This site on the N-acetyltransferase domain-containing protein from Vescimonas posed a problem of mixed chemistry. Aromatic and aliphatic side chains lay among acids and bases, so a binder had to cover greasy surface without leaving nearby charges stranded.

The target: MNIREATKNDCVHMDALLTKLIRYEARFDPNLSPEVVIEDNYAGQIAAEGCKAYVAEDHGIIVGYLYGFTYRIPQVLLQPIAIVDALYVEEGYRGKGIAKDLFRKFQEFASGCGAASIELKVMSRNRDALRLYASLGFCETKKYMALPLSQNGSK

The starting design, a 66-residue minibinder: KIKFKEVFMPRIQKLIDAVLEEGDEEAYYELKELLNSEAFKTRNYLRGFDDVDFILNVIEFKVKNK

This is the structural model for those sequences.
Amino acid sequence: MNIREATKNDCVHMDALLTKLIRYEARFDPNLSPEVVIEDNYAGQIAAEGCKAYVAEDHGIIVGYLYGFTYRIPQVLLQPIAIVDALYVEEGYRGKGIAKDLFRKFQEFASGCGAASIELKVMSRNRDALRLYASLGFCETKKYMALPLSQNGSK
Amino acid sequence: KIKFKEVFMPRIQKLIDAVLEEGDEEAYYELKELLNSEAFKTRNYLRGFDDVDFILNVIEFKVKNK
């Protein structure tokens, strides 16, 4: 298993993994279309300032990735904030510490940028992701609340 | 199919910097248009951060009070 920075040749695979991630998350969001497909997303992003992507490679096959970025608001925020935008590991490769290894690479990048924190969003019913992030030291800071309006909200 | 236009966050950061560090008022309107676009709202719903409205409000306050 090799954890490395993504290159342009990885971007099509990363788009495919993001599609899988979003479709997995649709299990927890009944208003999200299960037919979402991501294309042409990462090709322009991996070389951009403040953005970073890492892939997990097993015998030439990408089996997981992390994409994240930092942002700053001069005169408002004292330090940048780092965001884990996506973290996904193929189902057959879970439970092997790959997600933690990908995250620690991004943590090094975020620390090198002087970020005050690393932040992310996770669906409250995604218990596996919640356990992973708690094990990495994440603390819940706010809740996003929704009131379902039921019956005619089905799709 | 939903297709993301490529480079939202680096574009957003460039516009933030132009507004706040260079006083570029046109960059503020471009940033506002970008963050309110259907493409960005779709991207942000799926993969984003919570503070878009906060960012816009803070930047607007800074532009109006410089």
């Amino acid at each position: 298993m090799n954890i490395r920075e993504a290159t342009k040749n990885d971007c099509v695979h990363m788009d495919a993994l993001l599609t899988k991630l979003i479709r997995y998350e649709a299990r927890f969001d009944p208003n999200l279309s299960p037919e979402v497909v991501i294309e042409d997303n990462y090709a322009g992003q991996i070389a951009a300032e403040g953005c970073k992507a890492y892939v997990a490679e097993d015998h030439g096959i990408i089996v997981g990735y992390l994409y994240g970025f930092t942002y700053r608001i001069p005169q408002v925020l004292l330090q940048p904030i780092a965001i884990v935008d996506a973290l996904y590991v193929e189902e057959g490769y879970r439970g092997k510490g790959i997600a933690k290894d990908l995250f620690r690479k991004f943590q090094e990048f975020a620390s090198g940028c002087g970020a005050a924190s690393i932040e992310l969003k996770v669906m409250s019913r995604n218990r596996d992701a919640l356990r992973l992030y708690a094990s990495l030291g994440f603390c819940e800071t706010k809740k996003y609340m929704a009131l379902p309006l039921s019956q005619n909200g089905s799709k | 199919k939903i297709k993301f236009k490529e480079v939202f966050m680096p574009r957003i950061q460039k516009l933030i910097d132009a507004v706040l560090e260079e006083g570029d008022e046109e960059a503020y309107y471009e940033l506002k248009e970008l963050l309110n676009s259907e493409a960005f709202k779709t991207r942000n719903y799926l993969r984003g951060f919570d503070d878009v409205d906060f960012i816009l409000n803070v930047i607007e306050f800074k532009v109006k009070n410089k």

Nothing was measured in a lab: every structure and outcome here was computed. Each design was built on, and compared with, the best one so far, called the incumbent.

## Design 1: E6P

From what the model said, E6P likely had no effect on binding, and it was not kept. Glu6, in the binder's opening loop, had only grazed the target's Gln45, while proline packed on Asn41. That contact and proline's stiffer backbone brought no evident benefit.

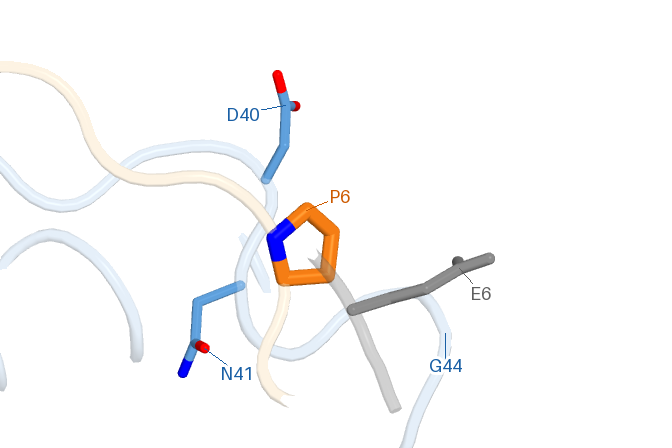
E6P beside the target's Asp40, Asn41 and Gly44, with the old side chain gray, the new one orange and target residues blue. In every panel, a dashed line is a polar contact in that particular model; only those that persist from model to model count as bonds in the text.

## Design 2: F4H, E6R, R43T, K62E

In this variant, the binder's predicted hold was unchanged, so the incumbent stayed. His4 lost phenylalanine's packing on the target's Ile38 and Asn41, and position 62 still only brushed Gln75. Thr43, in the binder's third helix, gave up the salt bridge to the target's Asp85, but Arg6 formed one instead. One arginine may have covered for the other.

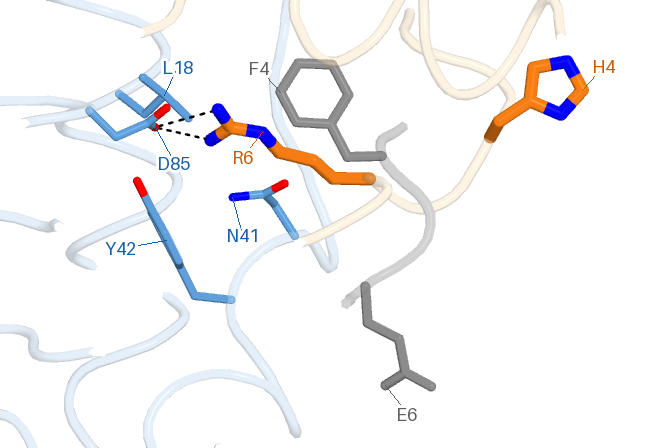
F4H and E6R with the target's Leu18, Asn41, Tyr42 and Asp85, the old binder laid onto the new pose.

## Design 3: K1W, R43T

In this model, K1W with R43T appeared to leave the binder worse at binding, and both were dropped. Lys1 had barely reached the target's Val37, and the mutant could not be placed reliably enough to read new contacts. Removing Arg43 with no substitute partner for Asp85 was a plausible cause, though the bulky tryptophan could also have contributed.

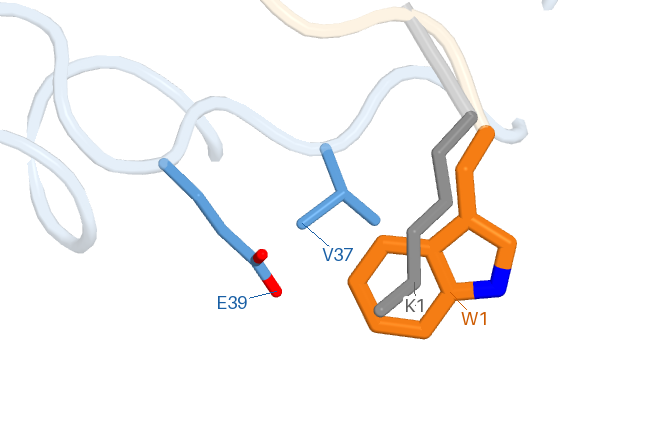
K1W near the target's Val37 and Glu39.

## Design 4: K3H, E6I, Q13L, E21L

This mutant was expected to bind about as avidly as the incumbent and was set aside. His3 hydrogen-bonded to the target's Glu39 in place of a salt bridge, and Ile6 packed on Leu18 and Ile38. In the binder's first helix, Leu13 traded a hydrogen bond to the target's Arg72 backbone for packing on Tyr71, while Leu21 rested on Pro74 as glutamate had. Greasy gains may have offset polar losses.

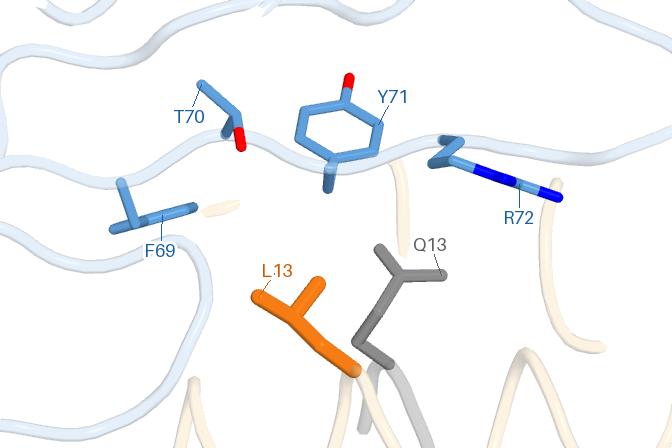
Q13L beside the target's Phe69, Thr70, Tyr71 and Arg72.

## Design 5: R43D

R43D seemed to hurt predicted binding and was discarded. It replaced the binder's salt-bridge partner for the target's Asp85 with another acid, and no reliable pose emerged. Like charges probably repelled. Together with the earlier threonine variants, this suggested that Asp85 needed a positive neighbour.

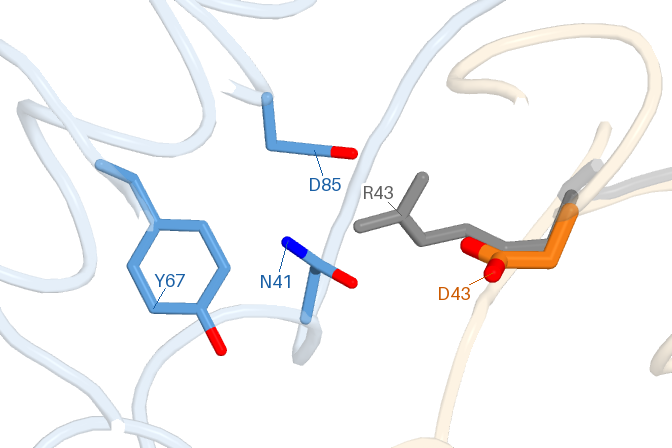
R43D with the target's Asn41, Tyr67 and Asp85.

## Design 6: P10G, E21L, Y45I, K62L

With these four mutations, the binder was predicted to bind just like the incumbent, which remained. Gly10 lost most of proline's packing on the target's Ala48 and Cys51, and Ile45 could not make tyrosine's hydrogen bond to Asp29. Leu21 kept the Pro74 contact, Leu62 packed on Gln75, and the binder's Arg47 gained a salt bridge to Asp85. The changes may have cancelled out.

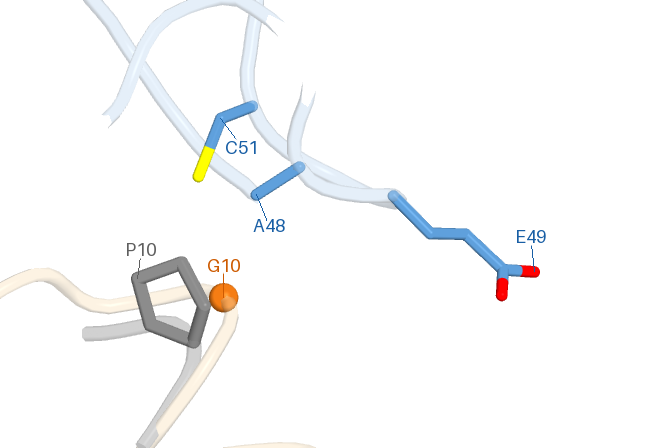
P10G opposite the target's Ala48, Glu49 and Cys51.

## Design 7: L20M

According to the model, L20M likely enhanced binding, making this the new incumbent. Like leucine, Met20 in the binder's first helix packed on the target's Ile73 and Pro74 and hydrogen-bonded through its backbone to Gln75. The binder's Ile16 gained packing on Ile73, while its Leu46 lost Leu32. Methionine's flexible, unbranched chain perhaps settled more easily against this greasy target loop.

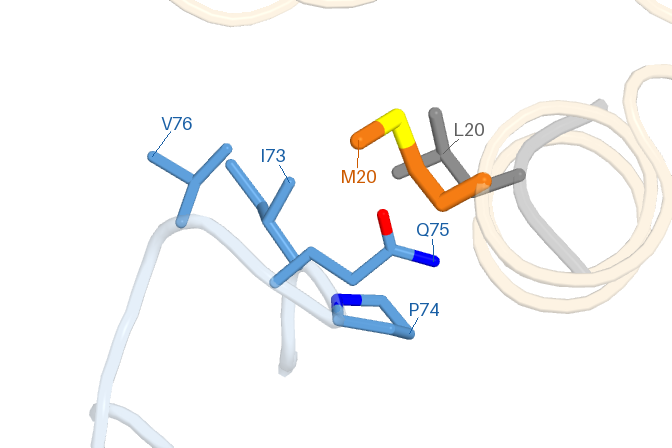
L20M against the target's Ile73, Pro74, Gln75 and Val76.

## Design 8: E6P, F54L

In the E6P and F54L variant, the modelled hold was stronger, and both mutations were carried forward. Pro6 only skimmed the target's Asp40 and Asn41. Leu54, in the binder's fourth helix, kept phenylalanine's packing on Ile73 and Val76, and the binder's Asn44 gained a backbone hydrogen bond to the target's Lys121. A smaller hydrophobe might have seated better, and E6P alone had been neutral earlier, but F54L was never tested by itself.

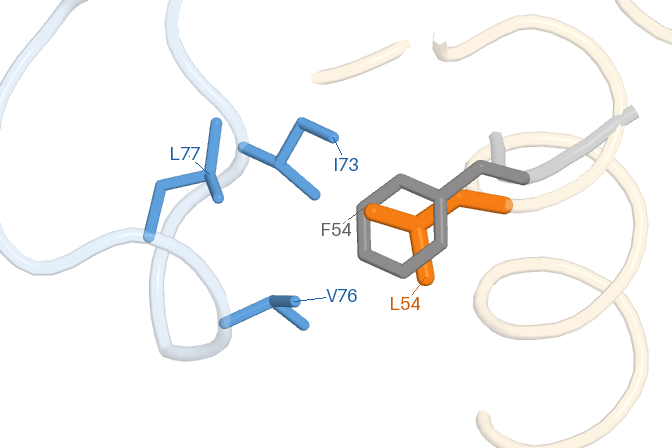
F54L with the target's Ile73, Val76 and Leu77.

## Design 9: K5G, L34I, I59S, F61E

These mutations appeared to leave the binder better at binding in the model, and all four were kept. None of the old residues had steadily touched the target, and of the new ones only Gly5 grazed it, at Asn41. Elsewhere, the binder's Phe4 gained packing on the target's Leu18 and its Met9 on Tyr71, while other contacts lapsed. The contacts offered no clear explanation, and no single mutation could be credited.

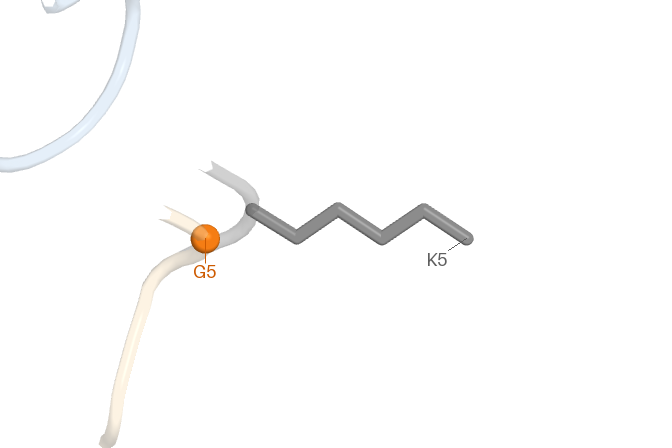
K5G, with no target residue close enough to be drawn.

## Design 10: F49Y, V58A

The F49Y and V58A mutant was expected to bind less avidly than the incumbent and was dropped. Phe49, in the loop before the binder's fourth helix, had packed on the target's Phe69, Tyr71 and Ile83; tyrosine kept only the first two. Ala58 barely reached the target's Val76, which valine had packed against. Either loss of hydrophobic contact could have been responsible.

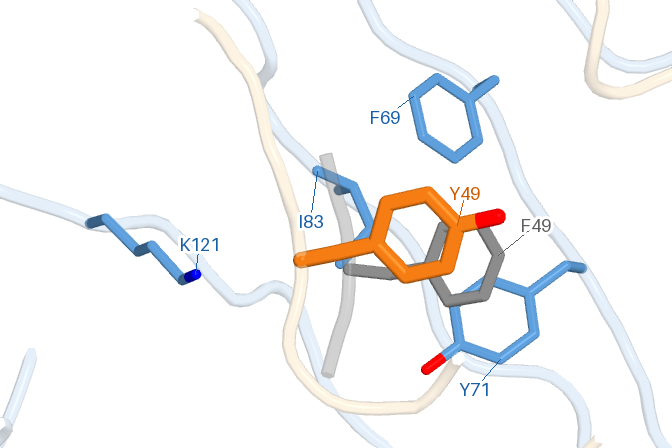
F49Y among the target's Phe69, Tyr71, Ile83 and Lys121.

## Design 11: E21A

E21A seemed binding-neutral in the prediction and was not retained. The binder's Glu21 had packed on the target's Pro74, whereas alanine made no steady contact. That touch at the end of the first helix apparently contributed little.

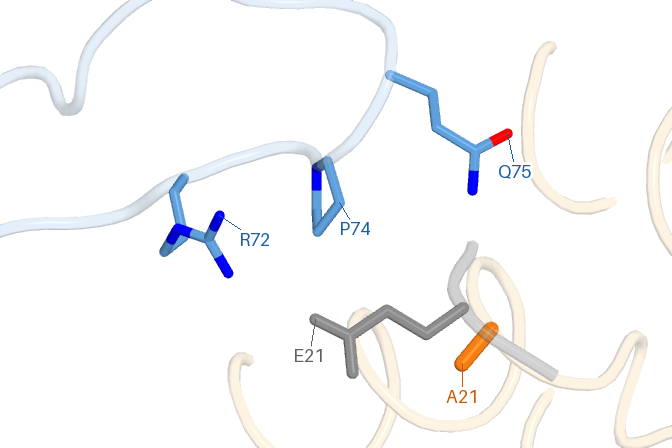
E21A near the target's Arg72, Pro74 and Gln75.

## Design 12: Y45K

With Y45K, the binder was predicted to bind more tightly, and it became the incumbent. Tyr45, in the third helix, had hydrogen-bonded to the target's Asp29, while lysine only brushed Asp29 and Lys121. The binder's Arg47 regained a backbone hydrogen bond to Lys121. A positive charge near the acid may have helped, but no salt bridge formed to support that explanation.

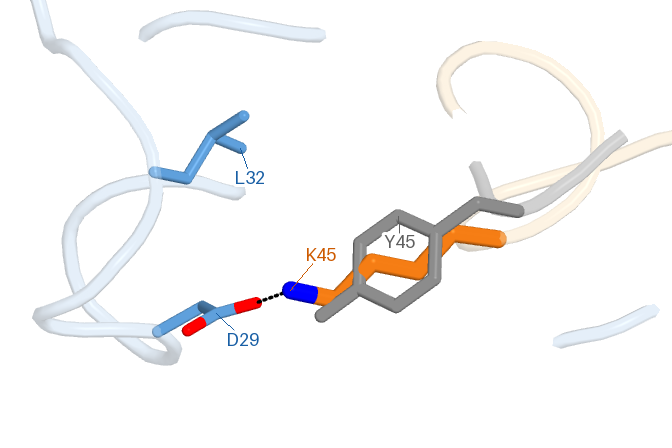
Y45K beside the target's Asp29 and Leu32.

## Design 13: F49Y

From what the model said, F49Y alone likely diminished binding, so phenylalanine stayed. This time Tyr49 packed on the target's Phe69 and Ile83 but lost Tyr71. In both tyrosine variants, then, the ring missed one of its three partners. The added hydroxyl was probably hard to accommodate in this nonpolar patch.

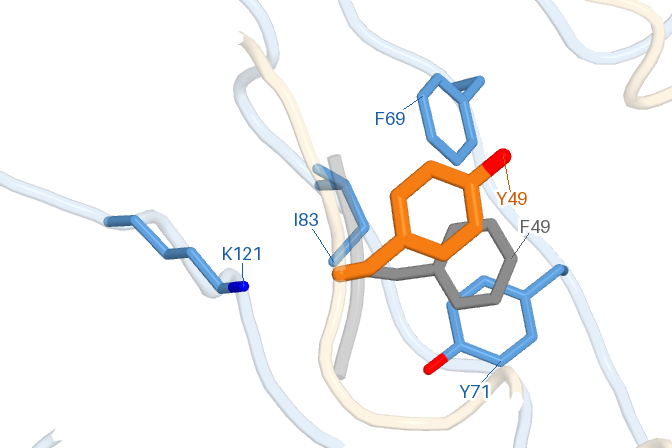
F49Y with the target's Phe69, Tyr71, Ile83 and Lys121.

## Design 14: I16L

In the I16L variant, the computed hold was unchanged, and the incumbent stood. Ile16, in the binder's first helix, had only skimmed the target's Arg72, Ile73 and Pro74. Leucine packed on the latter two, but the binder's Glu21 lost Pro74, among other shifts. The closer contact yielded no net gain.

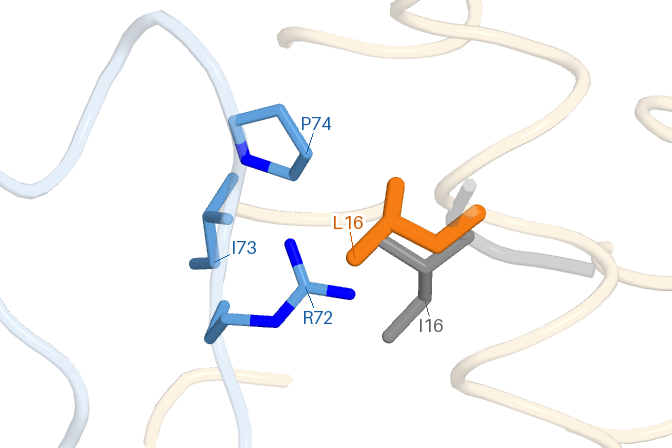
I16L facing the target's Arg72, Ile73 and Pro74.

## Design 15: P6E

In this model, P6E appeared to leave binding no better or worse, and proline remained. Restoring the binder's original glutamate removed only faint contacts with the target's Asp40, Asn41 and Gln45. Position 6 again looked permissive, which pointed further toward F54L as the useful half of design 8.

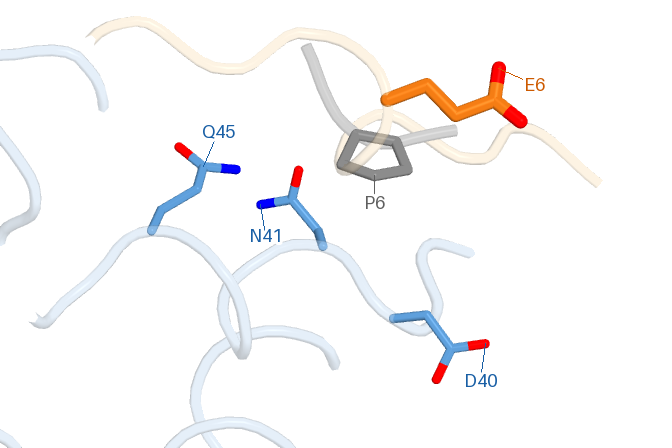
P6E near the target's Asp40, Asn41 and Gln45.

## Design 16: I16W

The I16W mutant was expected to bind far less avidly than the incumbent and was rejected. Like leucine, tryptophan packed on the target's Ile73 and Pro74. However, the binder's Met20 lost both its Pro74 packing and its backbone hydrogen bond to Gln75, and Glu21 lost Pro74 too. The large ring probably wedged the helix away from the target loop.

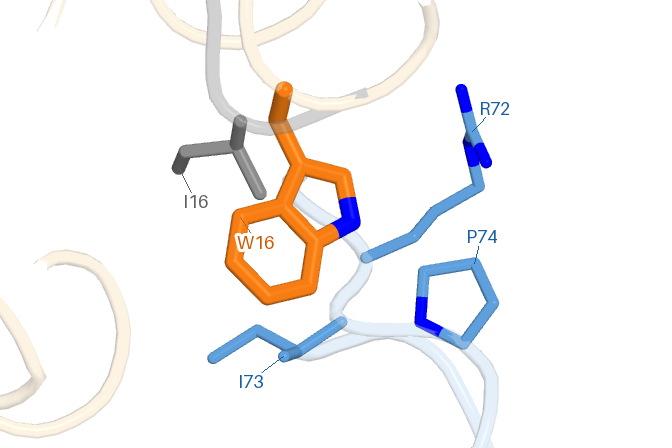
I16W facing the target's Arg72, Ile73 and Pro74.

## What the target wants

Design 12 was the overall best, predicted to bind far better than the start and with a confidently modelled interface. It carried K5G, E6P, L20M, L34I, Y45K, F54L, I59S and F61E.

Its sequence: KIKFGPVFMPRIQKLIDAVMEEGDEEAYYELKEILNSEAFKTRNKLRGFDDVDLILNVSEEKVKNK

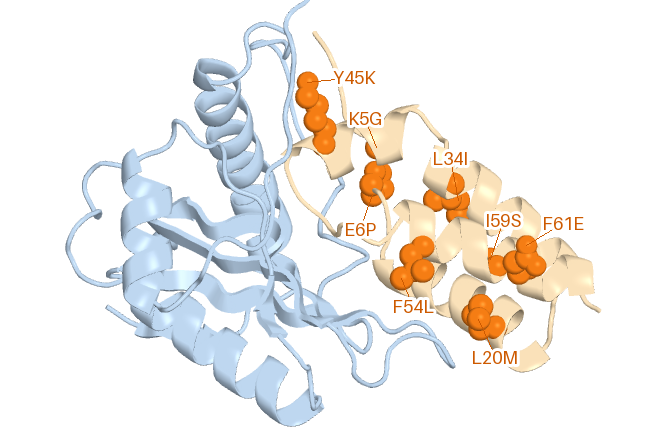
The whole final complex, with the target pale blue, the binder pale orange and side chains that differ from the start as orange spheres.

The predictions favored well-fitted hydrophobes. On the binder, that meant phenylalanine at 49 against the target's Phe69, Tyr71 and Ile83, and methionine at 20 against Pro74. It probably also meant leucine at 54 and valine at 58, both against Val76. Isoleucine or leucine served at 16.

Around that packing, the predictions favored a positive partner for the target's Asp85, supplied by the binder's Arg43, and lysine over tyrosine at 45. The binder's Asp17, Arg47 and Asp50 formed salt bridges with the target's Arg72, Glu25 and Lys121/Lys142 respectively, though none of the three was mutated. Binder positions 6 and 21 tolerated varied side chains. The things to avoid were an acid at 43, a hydroxyl on the ring at 49 and a side chain as bulky as tryptophan at 16.